# Shaping a minibinder against a SnoaL-like domain

A proline in a loop of the target, a SnoaL-like domain-containing protein from Alphaproteobacteria, is the landmark of this site. The third helix and the tail of an 88-residue minibinder gather around it.

Target sequence: MADLETRIARLEAESEIRKLKARYLNACDAKDVEAIRACFTPDAELDYQPVGKFGPDGLIEAFTQIAVNSPIVDVHQIHNGEIEIVDADTATARWSLGFSTYDPRAGSFRLIGSFYHDEYVRTPEGWRVSKSTHEPRTIVDGTIGEGGVSARSILG

Starting binder sequence: GELDRRIQKAFTKLVRAAKEFEDVKYKIGDANHPRVVALEDEVRRLAQALLDESEKTTAPREDLQRKILRQALAEGKYEFLASYFGDV

Modelled complex:
Amino acid sequence: MADLETRIARLEAESEIRKLKARYLNACDAKDVEAIRACFTPDAELDYQPVGKFGPDGLIEAFTQIAVNSPIVDVHQIHNGEIEIVDADTATARWSLGFSTYDPRAGSFRLIGSFYHDEYVRTPEGWRVSKSTHEPRTIVDGTIGEGGVSARSILG
Amino acid sequence: GELDRRIQKAFTKLVRAAKEFEDVKYKIGDANHPRVVALEDEVRRLAQALLDESEKTTAPREDLQRKILRQALAEGKYEFLASYFGDV
């Protein structure tokens, strides 16, 4: 009987963490900086290549620069989540990311295949990201123009 | 550490400049316009400054940053720098 409550709590935590990760990436696609910030603990440690190391304030500054009246379109697709519930209040996960971005002004695009390595903590307000490392594995840059598409590998 | 903070500041500065360059280039529609050329020169200087800071570490995560910056500087093409921030 005590085992049942623990098993349910673990399943609920996993569900909330999947929702949290999706909410974060959906907020990025929507350029919703308030929703992005809400996904992190205030002291979260982020290491997102090629951008570098920063906290949530640094991340928000970057998105504010991109999001203001920008026609750039981003789509984040998260897959292959492997979530480990470490204890009642901590968890880790590894995710595969498929990311595409397109700037219609320049006709430029980028495709990135990557991994996230995340740490999560449970707060009174729910689960939050406390650490996140973004590890690019493939990067293709290209342009779309009158002569068609040209592209090159940057990584991979 | 202090190097990491300098790299972050330099990268943020480069992003702002790259976005302004692309916005102004698109609005004016003439890559040879003096305003556009001046903004491109600023992006080049900031890209070099960030590369100089990134060269001070051998950490694997900065390898990609250095590769991207070296390529942009060698080709004189900076339009992709503004879009790198969408993948975080």

All structures and binding effects described here are predicted by computer, not measured in a laboratory. Each design adds mutations to the working design, the best-ranked sequence up to that point, and is compared with it.

## Along the target's strands and loops

What do D4W in binder helix 1 and F80L in helix 4 do together?

Result: The design ranks about the same, and the starting sequence stays. W4 gives up the aspartate's salt bridge to target K53. L80 loses target G142 but still rests on S108 and D141 and keeps the backbone hydrogen bond to R110, which may explain why the smaller side chain is tolerated.

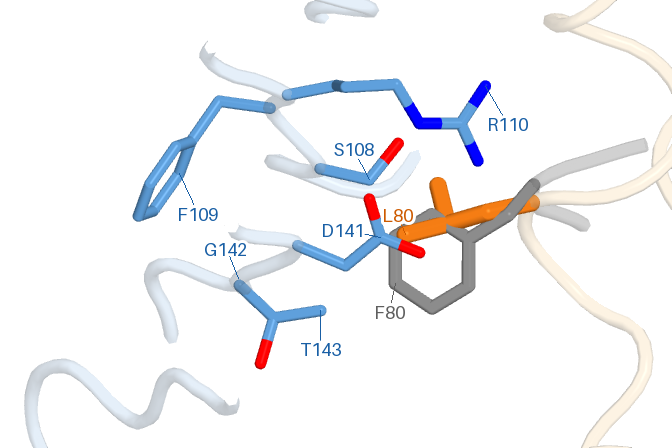
F80L is shown near target S108, R110, D141 and G142, with the old side chain in gray, the new one in orange and target residues in blue. Throughout, dashed lines are the polar contacts of just the one model drawn; a bond that most other predictions lack is treated as absent in the text.

How does K67W, in helix 3, compare?

Result: It ranks worse and is set aside. The lysine only grazes target I154, and with tryptophan the binder cannot be placed reliably. The rigid ring may be hard to accommodate, but there are no dependable contacts to confirm that.

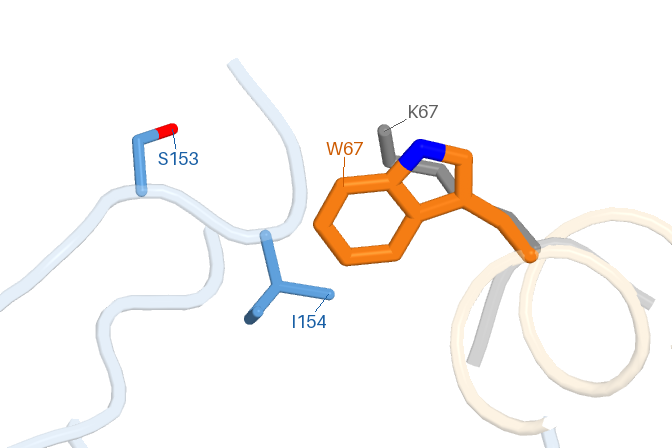
K67W is laid onto the earlier design's pose, beside target S153 and I154.

What if leucine goes into both helix 3 and the tail, as R61L and Y84L?

Result: Predicted affinity is essentially unchanged, and neither is kept. L61 loses a salt bridge to target D47 but also removes a positive charge near target K53, effects that may offset each other. Y84 lies against target P50 and R110, whereas the shorter leucine only brushes them.

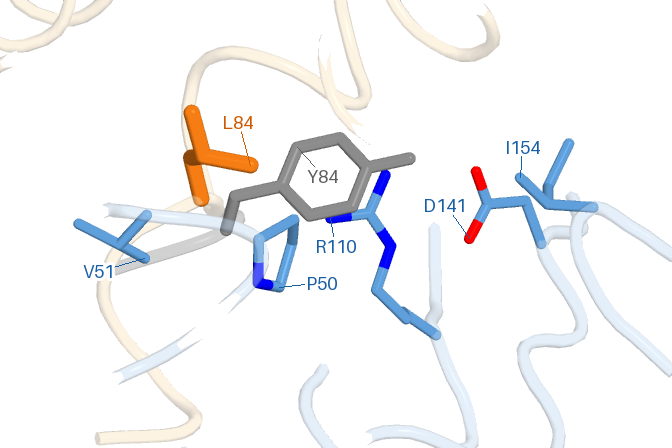
Y84L appears with target P50, V51, R110 and D141.

Where do Q71Y and E75Q, a turn apart on helix 3, leave the design?

Result: It underperforms in silico, and both are dropped. In the working design, Q71 leans on target R152 and E75 forms a salt bridge with it. The variant has no dependable binding geometry. Loss of the charge pair is a plausible cause, though the bulky tyrosine could also contribute.

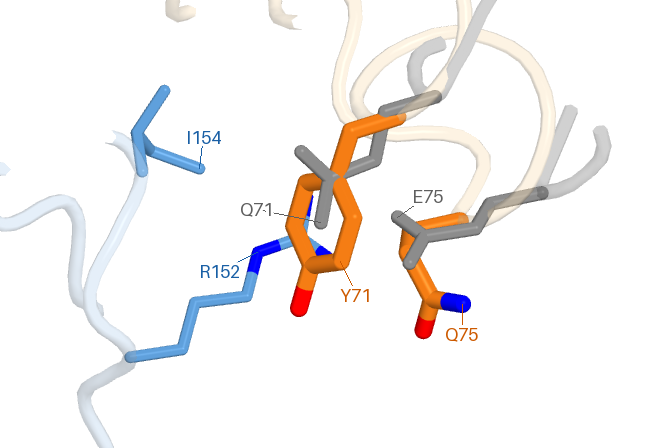
Q71Y and E75Q are overlaid on the earlier design's pose, with target R152 and I154.

What follows from D23L in helix 1 combined with R61Y in helix 3?

Result: Predicted affinity decreases, so the starting sequence remains. Binder D23 pairs with target R105, and binder R61 with target D47. Uncharged replacements can form neither salt bridge, which may be why the binder's placement becomes uncertain. The two effects cannot be separated here.

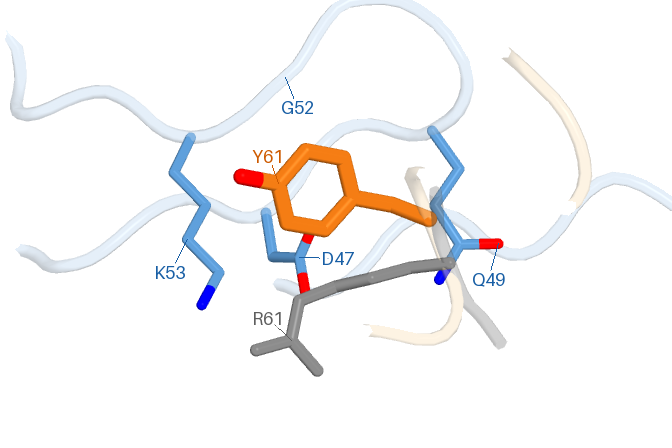
R61Y is drawn beside target D47, Q49, G52 and K53.

How does the binder respond to K19D in helix 1 and E62Y in helix 3?

Result: It ranks far better and becomes the working design. K19 lies against target Q65 and I66, while D19 hydrogen-bonds to target S70 and engages R105 through both a salt bridge and a backbone hydrogen bond. An acid plausibly suits the neighborhood of this arginine better than a lysine does.

Y62 settles against target G52, where the glutamate has no stable partner; glycine leaves backbone exposed for a flat ring to cover. Nearby, binder Q65 adds a hydrogen bond to the backbone of target V51. Both mutations make new contacts, so the credit belongs to the pair.

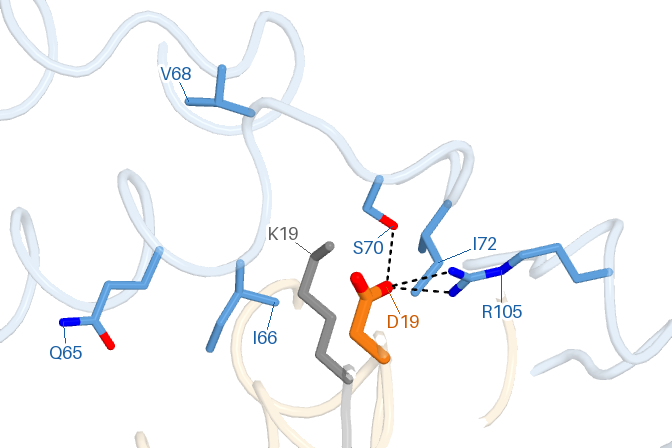
K19D is shown among target Q65, I66, S70 and R105.

## The binder's loop and tail

Does A31P, in the loop after helix 1, change the ranking?

Result: The ranking holds about level, and alanine stays. Neither residue makes lasting contact with the target, so any stiffening of the loop by proline brings no evident benefit.

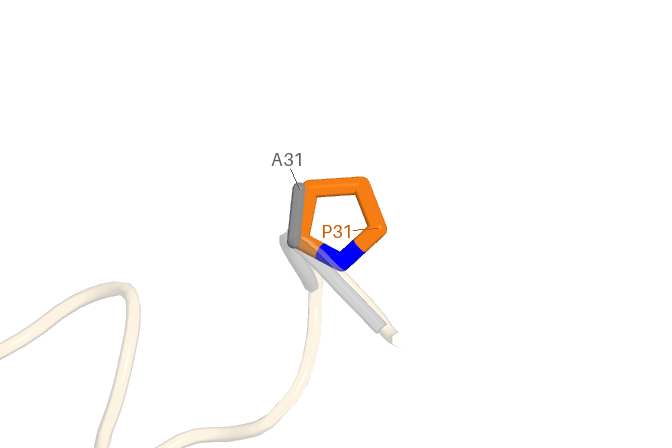
A31P is shown with no target residue close enough to draw.

What is the effect of D87G, next to the binder's C-terminus?

Result: Predicted affinity increases, and G87 joins the working design. D87 presses a charged group against the hydrophobic target residues F99 and I112. Glycine trades those contacts for a backbone hydrogen bond to target H134. It probably avoids the cost of stripping water from a carboxylate, and its flexibility may help the tail fit. Farther away, binder T12 gains contact with target Q65 and I66, while binder E22 comes near the similarly charged target D103.

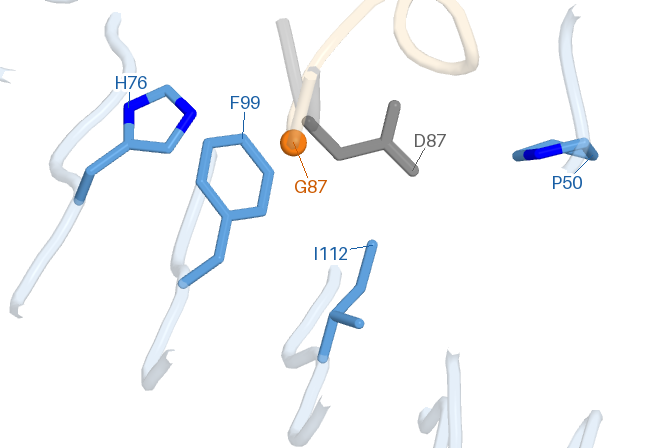
D87G appears with target P50, H76, F99 and I112.

## The contact faces of helices 1 and 3

How do Y62F and L64V fare in helix 3?

Result: The design ranks worse and is not retained. L64 reaches into a hydrophobic cluster of target P50, P136, I139 and L155, but the shorter valine reaches only P50. Position 62 now touches the target lightly with either ring. Lost packing at 64 is therefore the likelier cause, although it is not tested alone.

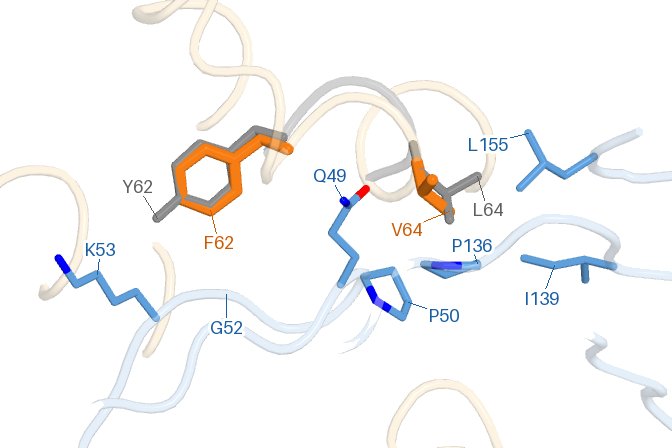
L64V and Y62F are shown with target P50, G52, P136, I139 and L155.

What happens with E22P and Y26F, toward the end of helix 1?

Result: Predicted affinity decreases sharply, and the pair is discarded. P22 removes the acid near target D103 and touches R105, while F26 keeps the tyrosine's contact with R105, so the local contacts do not explain the drop. Proline lacks the backbone hydrogen that a helix uses for bonding and may distort this one. Consistent with that, binder D4 and T12 lose contacts farther along it.

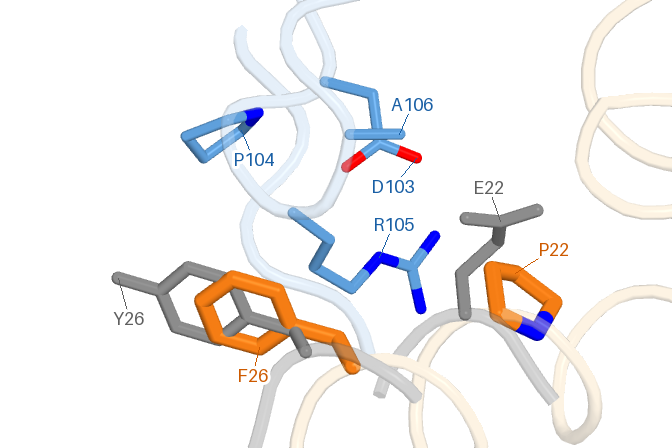
E22P and Y26F are drawn with target D103, P104, R105 and A106.

And V15F, in the middle of helix 1?

Result: This design underperforms in silico by a wide margin. Both side chains touch target I66, but with phenylalanine, binder T12 loses its packing against target A62, Q65 and I66. The large ring seems to prop the binder's helix away from the target's.

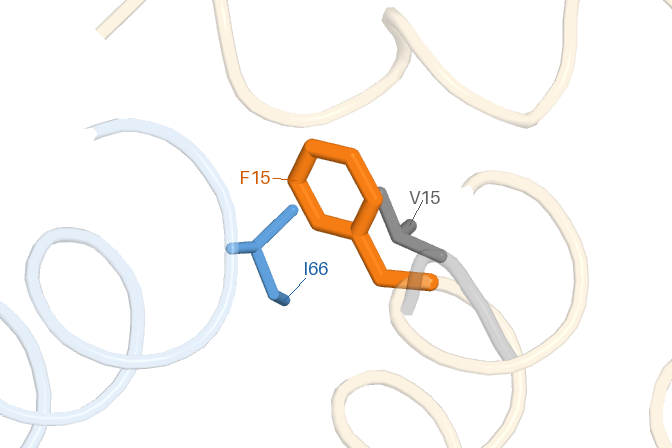
V15F is shown next to target I66.

Where does a design with Q8K and E22D, both in helix 1, rank?

Result: It ranks far worse, leaving the working design unchanged. K8 keeps the glutamine's contact with target F54 and adds G58 and a salt bridge to E61, while D22 remains an acid close to target D103. Meanwhile, binder D4 loses target K53, and binder T12 loses target A62 and Q65. A less well seated helix may outweigh the new salt bridge.

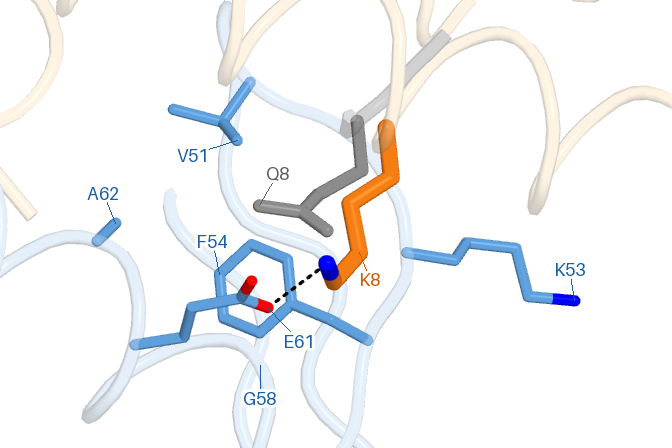
Q8K appears beside target F54, G58, E61 and A62.

Where does a design with Q8L and E22V, at the same positions, rank?

Result: It ranks better, and both mutations are carried forward. L8 puts a nonpolar side chain against target F54 and G58. V22 removes the like-charge pairing with target D103 and rests on R105, and binder Y26 gains target A106. Better hydrophobic matching and less repulsion are both plausible reasons. Binder T12 loses target A62 here too, so that loss alone is unlikely to explain the earlier declines.

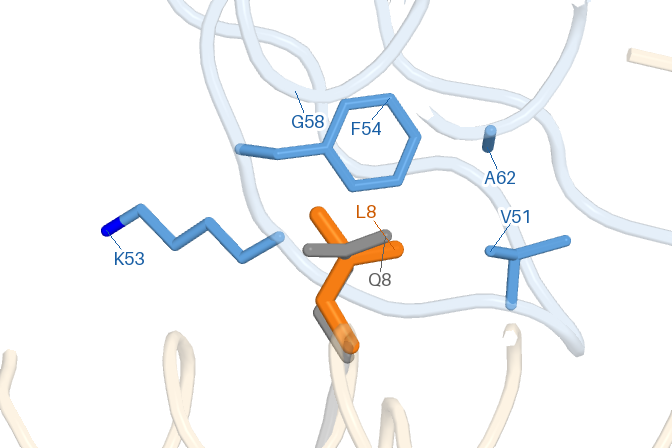
Q8L appears beside target V51, F54, G58 and A62.

What does V15I do in helix 1?

Result: Predicted affinity stays about the same, and valine is kept. Isoleucine meets target I66 just as valine does, with no other contacts changing. Taken with V15F, this suggests room for an extra carbon but not for an aromatic ring.

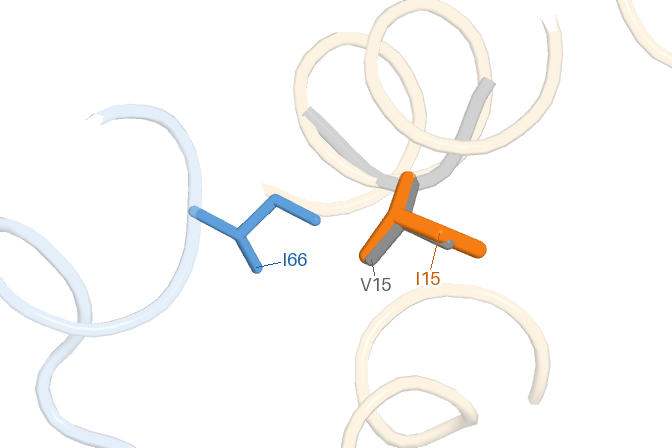
V15I is drawn with target I66.

## Helix 3, helix 4 and the tail

What comes of L64Q in helix 3 together with G86V in the tail?

Result: The design underperforms in silico, and neither mutation is adopted. Of the leucine's target partners P50, P136, I139 and L155, the polar glutamine retains only L155. V86 fits against target D74, F99 and T101, a surface that glycine hardly reaches, but binder S83 and Y84 lose contacts with target R110, and V88 loses target F63. The weaker packing at 64 echoes L64V, though a displaced tail may share the blame.

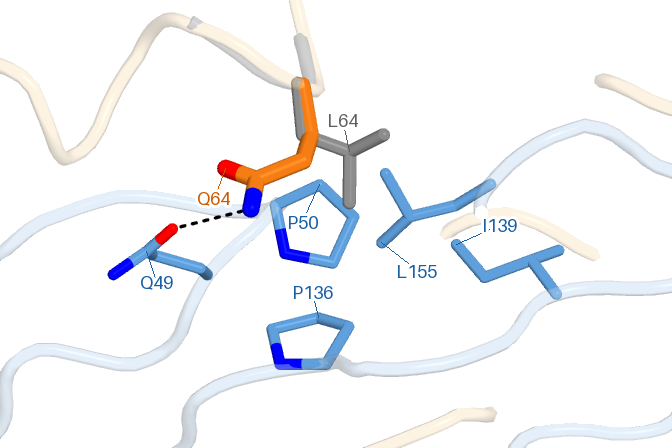
L64Q is shown with target P50, P136, I139 and L155.

How do F80N and S83Q affect a design when placed together in helix 4?

Result: The ranking barely moves, so F80 and S83 remain. N80 exchanges the ring's broad contact with target S108 and D141 through T143 for a hydrogen bond to D141. Q83 loses the serine's side-chain bond to target R110, but keeps the backbone one, bonds to S108 and reaches I72, T101 and D103. The gains and losses appear to balance.

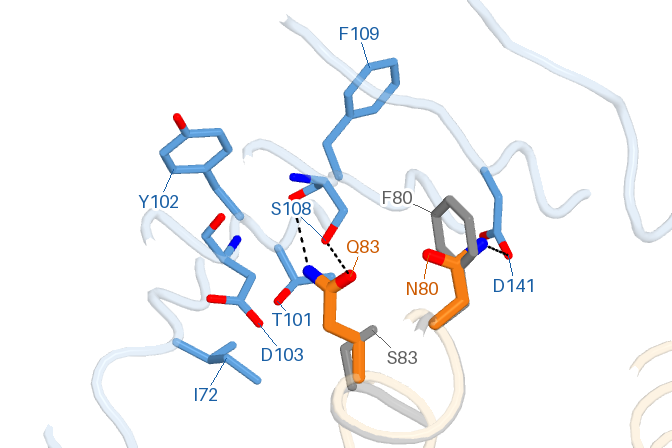
S83Q and F80N are drawn among target I72, T101, D103, S108 and D141.

Does Q71N, in helix 3, alter the prediction?

Result: The design performs comparably in silico, and glutamine stays. By this stage Q71 only skims target R152 and I154, so the shorter asparagine probably gives up little by losing touch with them.

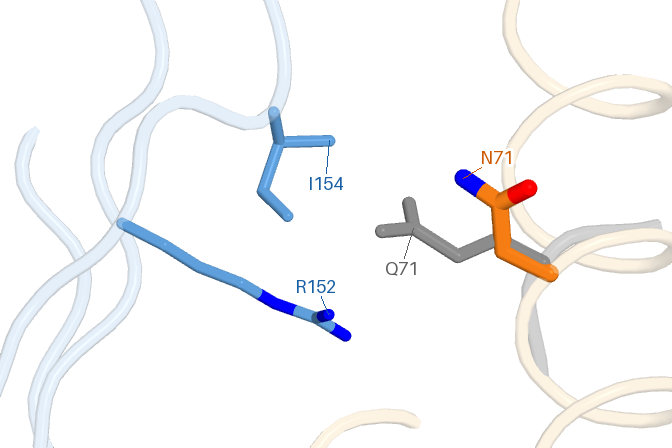
Q71N appears with target R152 and I154.

What does R61L do on its own in helix 3?

Result: It ranks about level with the working design and is not taken up. Leucine still lies against target D47 and K53, without the arginine's attraction to the first or repulsion from the second. As in the pairing with Y84L, this salt bridge seems to offer little net benefit.

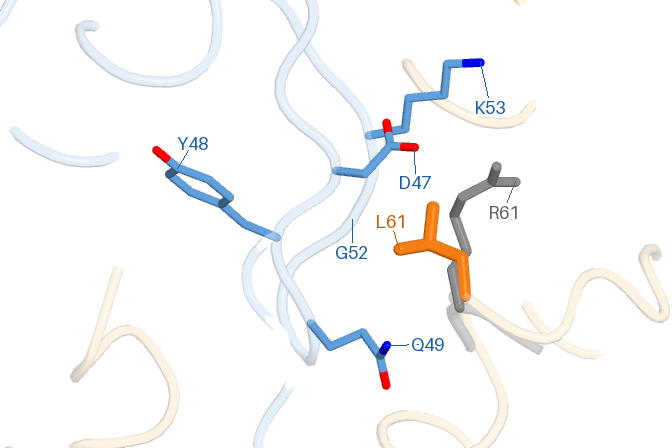
R61L is shown beside target D47, Q49, G52 and K53.

## The interface as a whole

The best design overall carries Q8L, K19D, E22V, E62Y and D87G. It ranks far better than the start, and its interface is predicted with confidence.

Final binder sequence: GELDRRILKAFTKLVRAADEFVDVKYKIGDANHPRVVALEDEVRRLAQALLDESEKTTAPRYDLQRKILRQALAEGKYEFLASYFGGV

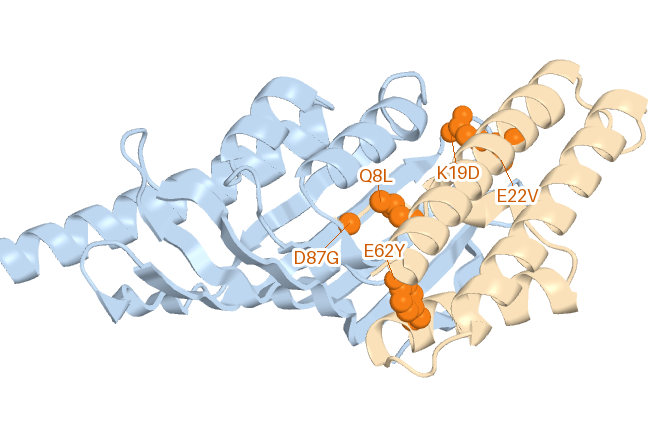
The whole final complex is shown with the target in pale blue, the binder in pale orange and the side chains that differ from the start as orange spheres.

Along binder helix 1, the predictions favor an acid at 19 to meet target S70 and R105, and modest nonpolar side chains at 8, against target F54, and at 22, against R105. Each of these preferences comes from a paired mutation. Position 15 suits valine or isoleucine against target I66, and D23 and Y26 complete the contacts around target R105.

On helix 3, they favor leucine at 64 to span the hydrophobic cluster around target P50, with binder Q65 bonding to the adjacent backbone. Y62, which arrives with D19, covers target G52, and E75 pairs with target R152. In the tail, glycine is preferred to aspartate at 87. Binder F85 and V88, never varied here, supply hydrophobic packing around target F63, and the V88 backbone bonds to target Y24 and Y116. Binder positions 31, 61 and 71 tolerate the single mutations tried, and 80 and 83 accept a polar pair.

The predictions argue against a bulky ring at 15 or 67. With less certainty, because the mutations come in pairs, they also disfavor a shorter or polar residue at 64, proline at 22, lysine at 8 alongside aspartate at 22, and removal of the acids at 23 and 75 that face the target's arginines.